The binder, an antibody Fv, covers a helical surface of an Hpt domain protein from Rhodobacterales, where acidic side chains surround a patch of hydrophobic and aromatic ones. All structures and binding effects described here come from computer prediction, not from experiment.

Target sequence: MIDWARVRELQDEIGADDFGEIVEVFMEEVEAAIGALPDADKGSELEELMHLIKGCAWNLGFRELGKLCAAGEAAAEAGNGGSVDIDAVMQAFEAAQKVFTEGLQEQRVA

Starting design: VH: EVQLVESGGGLVKPGGSLKLSCTASGFTDDDGRMSWVRQTPEKRLEWVAFIGPTGNNKYYPDTVKGRFTISRDNAENTLYLQMSSLKSEDTAIYYCAREDVEFQRYWGLGTTLTVSS VL: DIQMTQSPSSLSASLGGRVTITCKASQDISINLAWYQHKPGKGPRLLIHYIRIKIPGIPSRFSGSGSGRDYSFSISNLEPEDVATYYCLQERFYLSFGAGTKLELK

A model of the two together, with the target as the first chain:
Amino acid sequence: MIDWARVRELQDEIGADDFGEIVEVFMEEVEAAIGALPDADKGSELEELMHLIKGCAWNLGFRELGKLCAAGEAAAEAGNGGSVDIDAVMQAFEAAQKVFTEGLQEQRVA
Amino acid sequence: EVQLVESGGGLVKPGGSLKLSCTASGFTDDDGRMSWVRQTPEKRLEWVAFIGPTGNNKYYPDTVKGRFTISRDNAENTLYLQMSSLKSEDTAIYYCAREDVEFQRYWGLGTTLTVSS
Amino acid sequence: DIQMTQSPSSLSASLGGRVTITCKASQDISINLAWYQHKPGKGPRLLIHYIRIKIPGIPSRFSGSGSGRDYSFSISNLEPEDVATYYCLQERFYLSFGAGTKLELK
Repeated sequence: MIDWARVRELQDEIGADDFGEIVEVFMEEVEAAIGALPDADKGSELEELMHLIKGCAWNLGFRELGKLCAAGEAAAEAGNGGSVDIDAVMQAFEAAQKVFTEGLQEQRVA
Repeated sequence: EVQLVESGGGLVKPGGSLKLSCTASGFTDDDGRMSWVRQTPEKRLEWVAFIGPTGNNKYYPDTVKGRFTISRDNAENTLYLQMSSLKSEDTAIYYCAREDVEFQRYWGLGTTLTVSS
Repeated sequence: DIQMTQSPSSLSASLGGRVTITCKASQDISINLAWYQHKPGKGPRLLIHYIRIKIPGIPSRFSGSGSGRDYSFSISNLEPEDVATYYCLQERFYLSFGAGTKLELK
């Protein structure tokens, strides 16, 4: 589920001219971090990647991805990084990205 | 409403010890990263300690490593900074800082440590 | 450690004017750049994070820009309450502050 109220707040905070650029930067940051997950150590590298994705996710309204990464960050910090389901994180991002992109297209048409 | 309240500052002689506390309230159940940051008399802000959400990961800059210990009690919503082997250059206002789930960072008003003979 | 080089160290400007403060990071910090206002007797106040996203309640006259290693912060239509010290902060690799910019009105 996308928190569209948060998306509208972000649009208002940045302005229409800059919104597309900042969304692209957040998406690139998440994509890079997700690409690094398979090779990350299960300690501090995983913790930092989870933290980074969490921040981007909350700003874009990707609530499910944000919750998964918050749990992953805590697990990695506690020494339980092996329990983090990386595939679930990747799937949550892909699902959110699709819904987000389609929702923005509908906003443009309206 | 979120609030961070530091306490425990005071006047200490060089080589002495002191423990600072910070009580957090008004945050959701997400335990955020917390830090201690100090403002020197020269008005520079310096990070001095970091602790992860569960209290297991702790990190310090070289200037305080081995002398300062950060810890947290999540049940009491309290952050601590145990300081030992204090030096005059540790004189500063010490701020507690905490992230929320939207990555906004909140700060207390600070507690003052003076290290002087 | 990441060094944040903030310029200038002090500014003096007129009411209603515009000022710009810059920070340069010693390595790429991507989007993890924040700007803070700090007044004596108060905790640091977060104004802008993620380079240009203003915190709710921060006036539109505050703005941020930049990318990679080079960042700018501007205040337009200066008001008396803007007298403060301003800091950039990188948050990609722990925390590193700029040295601060003291803003005063003429």

Binder residues are marked VH or VL, and all others belong to the target. Numbering is sequential along each chain. Each design is built from and compared with the current lead, initially the starting design.

## VH 33 and VH 53

VH Arg33 forms salt bridges with Glu47, Glu48 and Glu73 and hydrogen-bonds to His51, while VH Pro53 only grazes Glu47, Glu73 and Glu77. What follows from mutating VH Arg33 to Tyr and VH Pro53 to Ser?

Predicted binding is far weaker, and no reliable pose emerges. Losing a positive charge among glutamates and loosening a loop could both matter, but this pair cannot separate them.

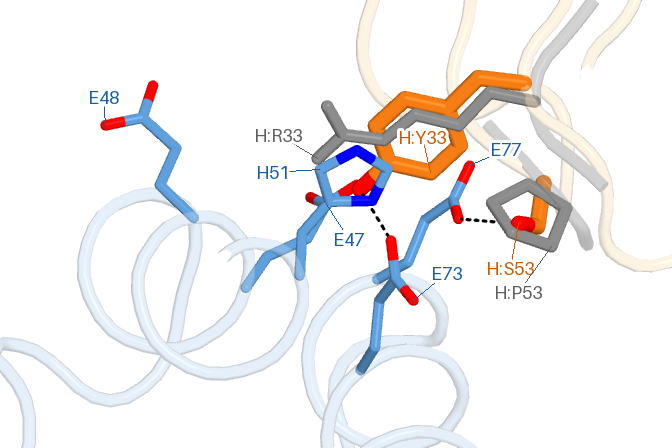
VH Arg33 to Tyr and VH Pro53 to Ser near Glu47, Glu48, His51, Glu73 and Glu77, with old side chains gray, new ones orange and target residues blue. Only one of the repeated predictions is pictured each time, with dashes for its possible hydrogen bonds; some don't hold up in repeat predictions, and the text doesn't count them.

## VL 30

VL Ser30 hydrogen-bonds to Glu29. How does VL Ser30 to Asp fare?

It is predicted to impair binding. The aspartate sits against Glu29, and the salt bridge from VL Arg92 to that glutamate disappears. Repulsion between the acids is the likely cause.

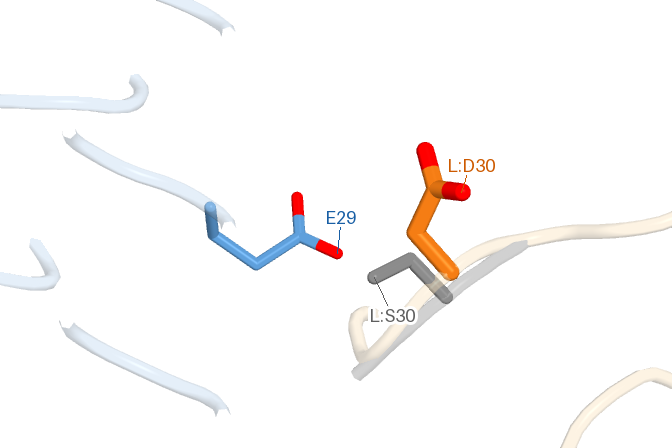
VL Ser30 to Asp beside Glu29.

## VH 54

VH Thr54 rests against Ala74 and Glu77, hydrogen-bonding to the latter through both backbone and side chain. What does VH Thr54 to Asp do?

The design ranks far lower. Its pose is too uncertain to read, but a carboxylate would plausibly repel Glu77, and it cannot donate a hydrogen bond as the hydroxyl does.

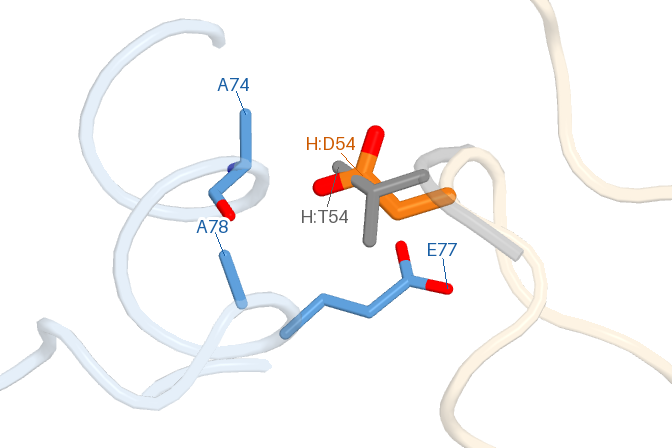
VH Thr54 to Asp, with Ala74, Glu77 and Ala78.

## VL 31

VL Ile31 lies against Val25 and Phe26. What is the effect of VL Ile31 to Lys?

This mutation is predicted to destabilize the complex greatly, leaving no dependable pose. Although Glu29 is nearby, the immediate partners are hydrophobic, and burying a charge against them is probably costly.

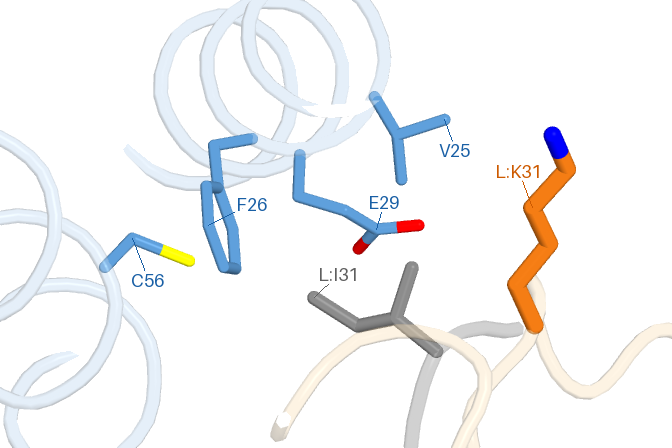
VL Ile31 to Lys, with Val25, Phe26, Glu29 and Cys56.

## VL 50 and VL 56

VL Tyr50 contacts Phe26 and Asn59, and VL Pro56 brushes Glu13. What happens with VL Tyr50 to Arg plus VL Pro56 to Val?

The pair is predicted to bind much more weakly. The arginine reaches Phe26 but not Asn59, the valine has no lasting contact, and VH Asn57 loses its backbone hydrogen bond to Glu77. An aromatic ring may suit this spot better than a charge, though either mutation could be responsible.

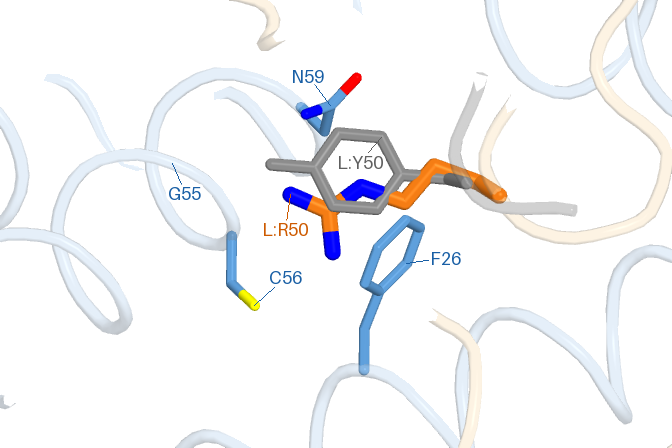
VL Tyr50 to Arg, with Phe26, Gly55, Cys56 and Asn59.

## VH 52 and VH 55

VH Gly52 just reaches Glu77, and the backbone of VH Gly55 hydrogen-bonds to it. How do VH Gly52 to Leu and VH Gly55 to Leu perform together?

They rank far lower, and the binder cannot be placed with confidence. Glycine allows tight turns and close approach, so either leucine might distort or crowd the loop around Glu77.

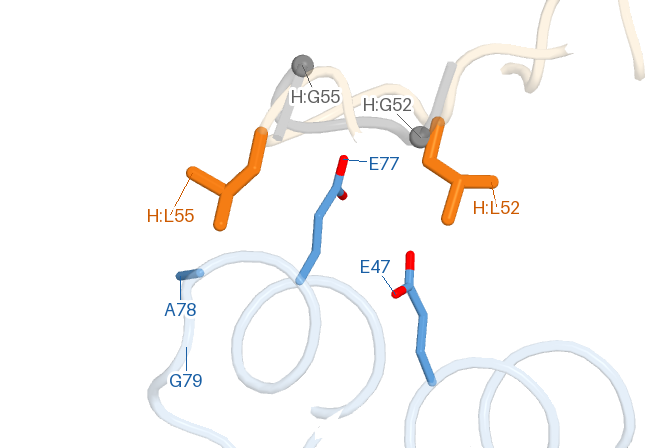
VH Gly52 to Leu and VH Gly55 to Leu, with Glu47, Glu77, Ala78 and Gly79.

## VH 102

VH Glu102 forms a salt bridge with Arg63. What comes of VH Glu102 to Tyr?

It is predicted to improve binding, and this design becomes the current lead. The tyrosine nestles against Arg6, Trp58 and Asn59, with a backbone hydrogen bond to Asn59. Burying a broad ring probably outweighs the lost ion pair.

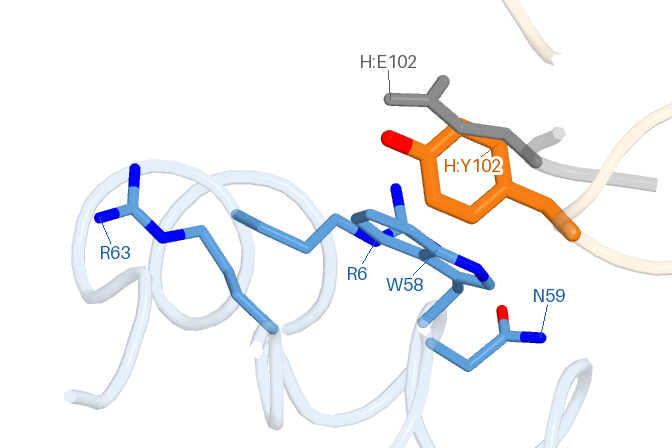
VH Glu102 to Tyr, with Arg6, Trp58, Asn59 and Arg63.

## VH 33

In the current lead, VH Arg33 still pairs with Glu47, Glu48 and Glu73 and touches His51. What does VH Arg33 to Tyr do alone?

Predicted binding is much weaker. The tyrosine hydrogen-bonds to Glu47 and meets His51, but the salt bridges are gone, VH Thr54 leaves Ala74, and VH Asn57 leaves Glu77. In this setting, the ring apparently fails to compensate for the charge.

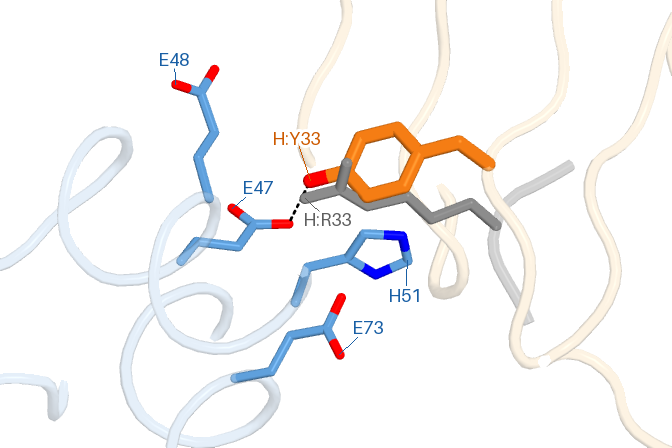
VH Arg33 to Tyr, with Glu47, Glu48, His51 and Glu73.

## VL 52

VL Arg52 makes salt bridges with Asp18 and Glu21. What results from VL Arg52 to Gln?

Predicted binding is essentially unchanged, so the current lead stays. The glutamine lies against Ile22 instead. The salt bridges may be exposed enough to water that they add little.

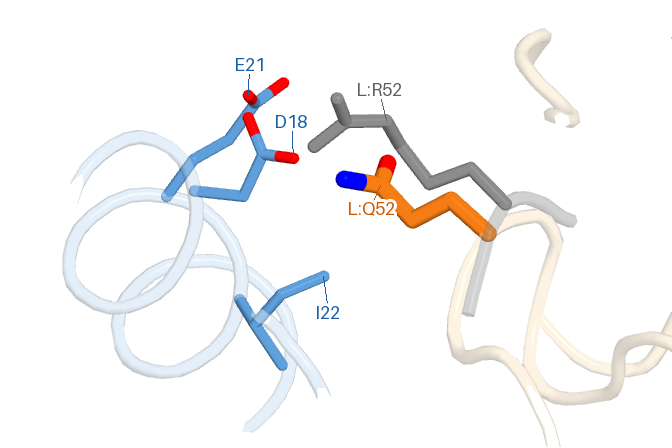
VL Arg52 to Gln, with Asp18, Glu21 and Ile22.

## VH 33 and VH 101

VH Arg33 engages Glu47, Glu48, Glu73 and His51, while VH Val101 touches Trp58. How does VH Arg33 to Tyr fare alongside VH Val101 to Asn?

The combination is predicted to bind more tightly, and both mutations join the current lead. VH Tyr33 hydrogen-bonds to Glu47 and now contacts Glu73 as well as His51, while VH Asn101 stays against Trp58. Elsewhere, VH Asp30 gains contact with Ala70, VH Pro53 with Glu77, and VH Thr54 with Ala78.

Since the tyrosine alone ranks far lower, the asparagine makes the difference in its presence, perhaps by letting VH settle differently. Its own contact does not explain how, and it is never tried alone.

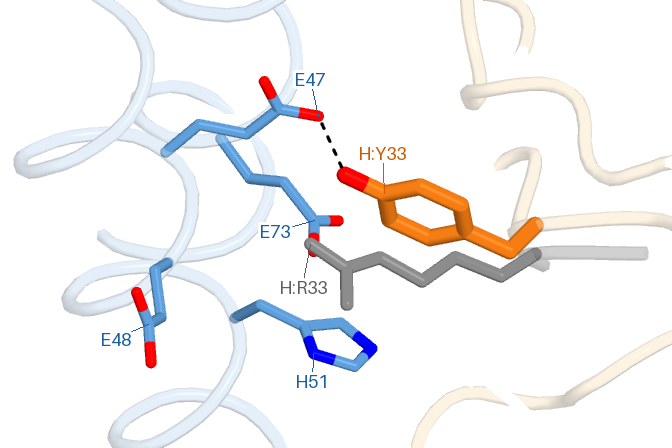
VH Arg33 to Tyr in the double mutant, with Glu47, Glu48, His51 and Glu73.

## VH 32

VH Gly32 has no persistent contact with the target. What does VH Gly32 to Ala bring?

The mutation is predicted to impair binding severely. The alanine makes no steady contact either. VH Tyr33 gains packing against Glu47, but it and VH Pro53 lose Glu73, and VH Asp30 loses Ala70. The added methyl group probably reshapes the loop and displaces its neighbors.

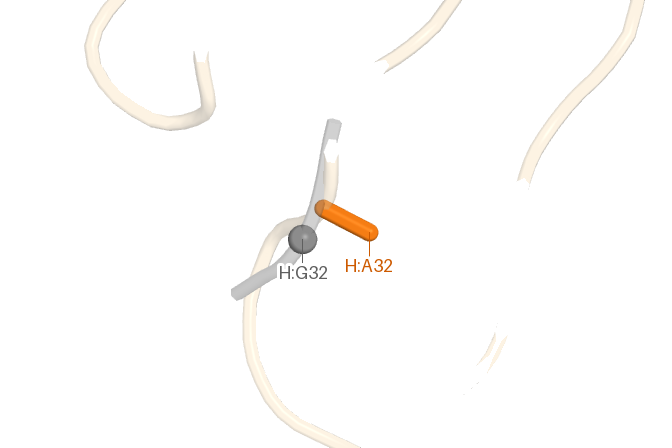
VH Gly32 to Ala, with no target residue close enough to be drawn.

## VH 54 and VL 52

VH Thr54 touches Ala74 and Ala78 and hydrogen-bonds to Glu77, while VL Arg52 pairs with Asp18 and Glu21 and touches Ile22. What follows from VH Thr54 to Gly with VL Arg52 to Ala?

This design ranks far lower. The glycine keeps only the backbone bond to Glu77, and the alanine only the Ile22 contact. VH Phe103 gains Leu52 and VL Lys54 forms a backbone bond with Glu13, but VH contacts with Ala70 and Glu73 are lost. Because glutamine is tolerated at VL 52, the missing threonine is the likelier cause, though it is not isolated.

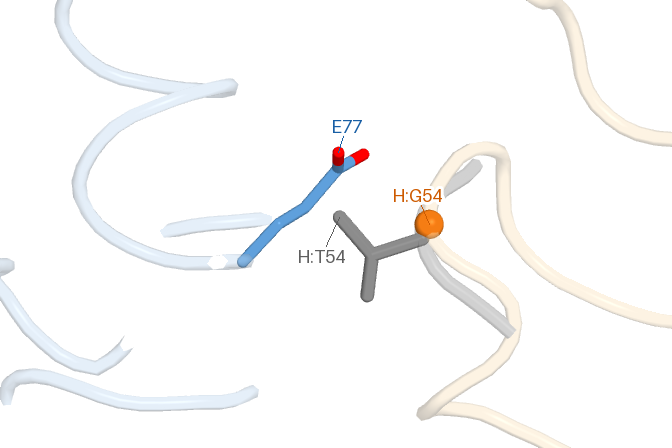
VH Thr54 to Gly near Glu77, with the old binder laid onto the new pose.

## VL 54

VL Lys54 makes only glancing contact with Glu13. What is the effect of VL Lys54 to Arg?

The design ranks about level, and the mutation is not kept. The arginine likewise only skims Glu13, so exchanging positive side chains at this edge seems to matter little.

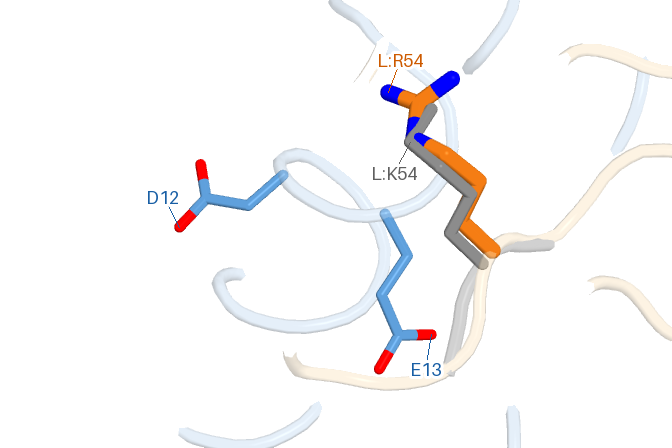
VL Lys54 to Arg, with Asp12 and Glu13.

## VH 33 again

VH Tyr33 hydrogen-bonds to Glu47 and lies against His51 and Glu73. How does VH Tyr33 to Leu compare?

It is predicted to destabilize the complex markedly. The leucine scarcely reaches His51, and the contacts of VH Asp30 with Ala70, VH Pro53 with Glu77 and VH Thr54 with Ala78 vanish. Leucine probably lacks the reach and the hydrogen-bond donor that arginine and tyrosine both offer.

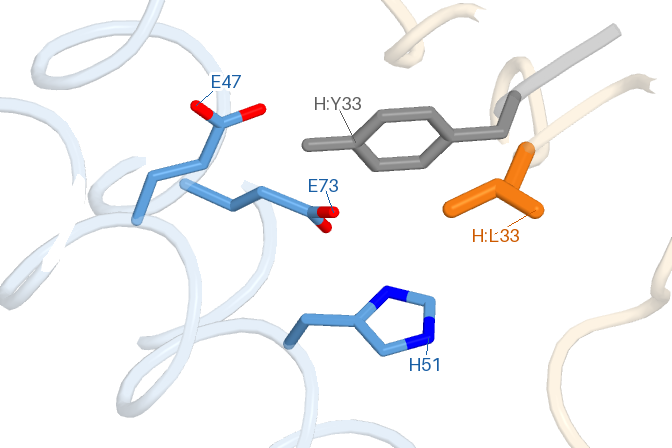
VH Tyr33 to Leu, with Glu47, His51 and Glu73.

## VH 54 and VL 54

VH Thr54 engages Ala74, Glu77 and Ala78, and VL Lys54 grazes Glu13. What happens when VH Thr54 to Gly accompanies VL Lys54 to Arg?

Predicted binding is far weaker. The glycine retains just its backbone bond to Glu77, and the arginine has no stable contact. VH Tyr33 loses its Glu47 hydrogen bond and its Glu73 contact, and VH Asp30 leaves Ala70. With the arginine neutral alone, the evidence points to the glycine, which lacks threonine's hydroxyl and methyl groups.

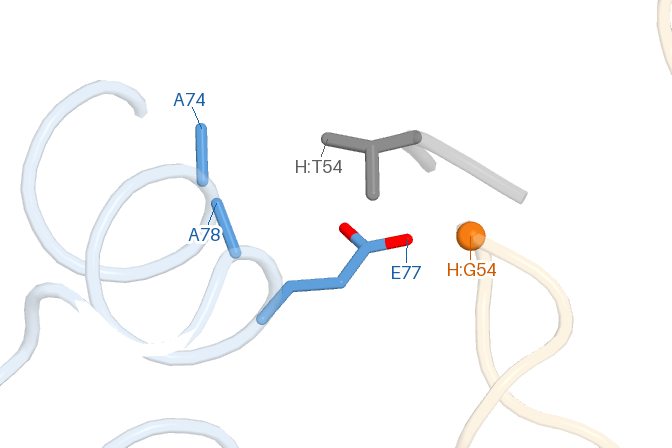
VH Thr54 to Gly, with Ala74, Glu77 and Ala78.

## The overall best design

The best design carries VH Arg33 to Tyr, VH Val101 to Asn and VH Glu102 to Tyr. It ranks higher than the start, and its predicted interface is moderately confident.

Final sequence: VH: EVQLVESGGGLVKPGGSLKLSCTASGFTDDDGYMSWVRQTPEKRLEWVAFIGPTGNNKYYPDTVKGRFTISRDNAENTLYLQMSSLKSEDTAIYYCAREDNYFQRYWGLGTTLTVSS VL: DIQMTQSPSSLSASLGGRVTITCKASQDISINLAWYQHKPGKGPRLLIHYIRIKIPGIPSRFSGSGSGRDYSFSISNLEPEDVATYYCLQERFYLSFGAGTKLELK

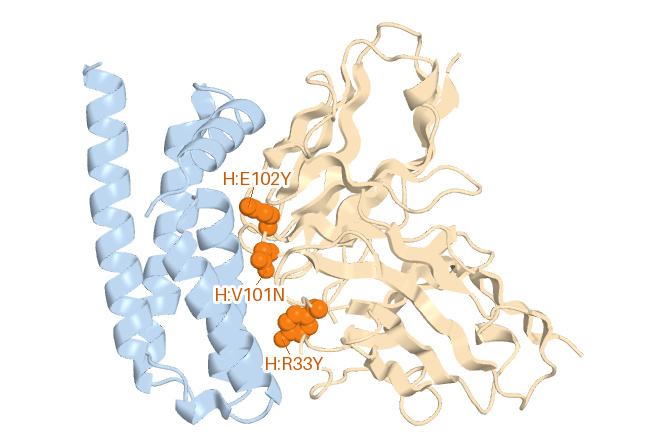
The whole final complex, with the target pale blue, the binder pale orange and side chains that differ from the start as orange spheres.

## What the predictions favor

On the acidic side, the predictions favor threonine at VH 54, beside Ala74, Glu77 and Ala78, and a long hydrogen-bond donor at VH 33, facing Glu47, His51 and Glu73. Tyrosine is favored there only together with VH Asn101; with VH Val101, arginine ranks higher.

Nearer the middle, they favor an aromatic VH 102 against Arg6, Trp58 and Asn59, and a hydrophobic VL 31 against Val25 and Phe26. VL Tyr50 also seems worth keeping, though it is changed only within a pair. VH Phe103 and VL Ile53 add packing but are untested. VL 52 tolerates glutamine, and VL 54 arginine.

The predictions argue against acids facing Glu29 or Glu77, lysine at VL 31, leucine at VH 33 and glycine at VH 54. They also disfavor enlarging VH Gly32, or VH Gly52 and VH Gly55 together, probably because these glycines shape the loops that meet the target.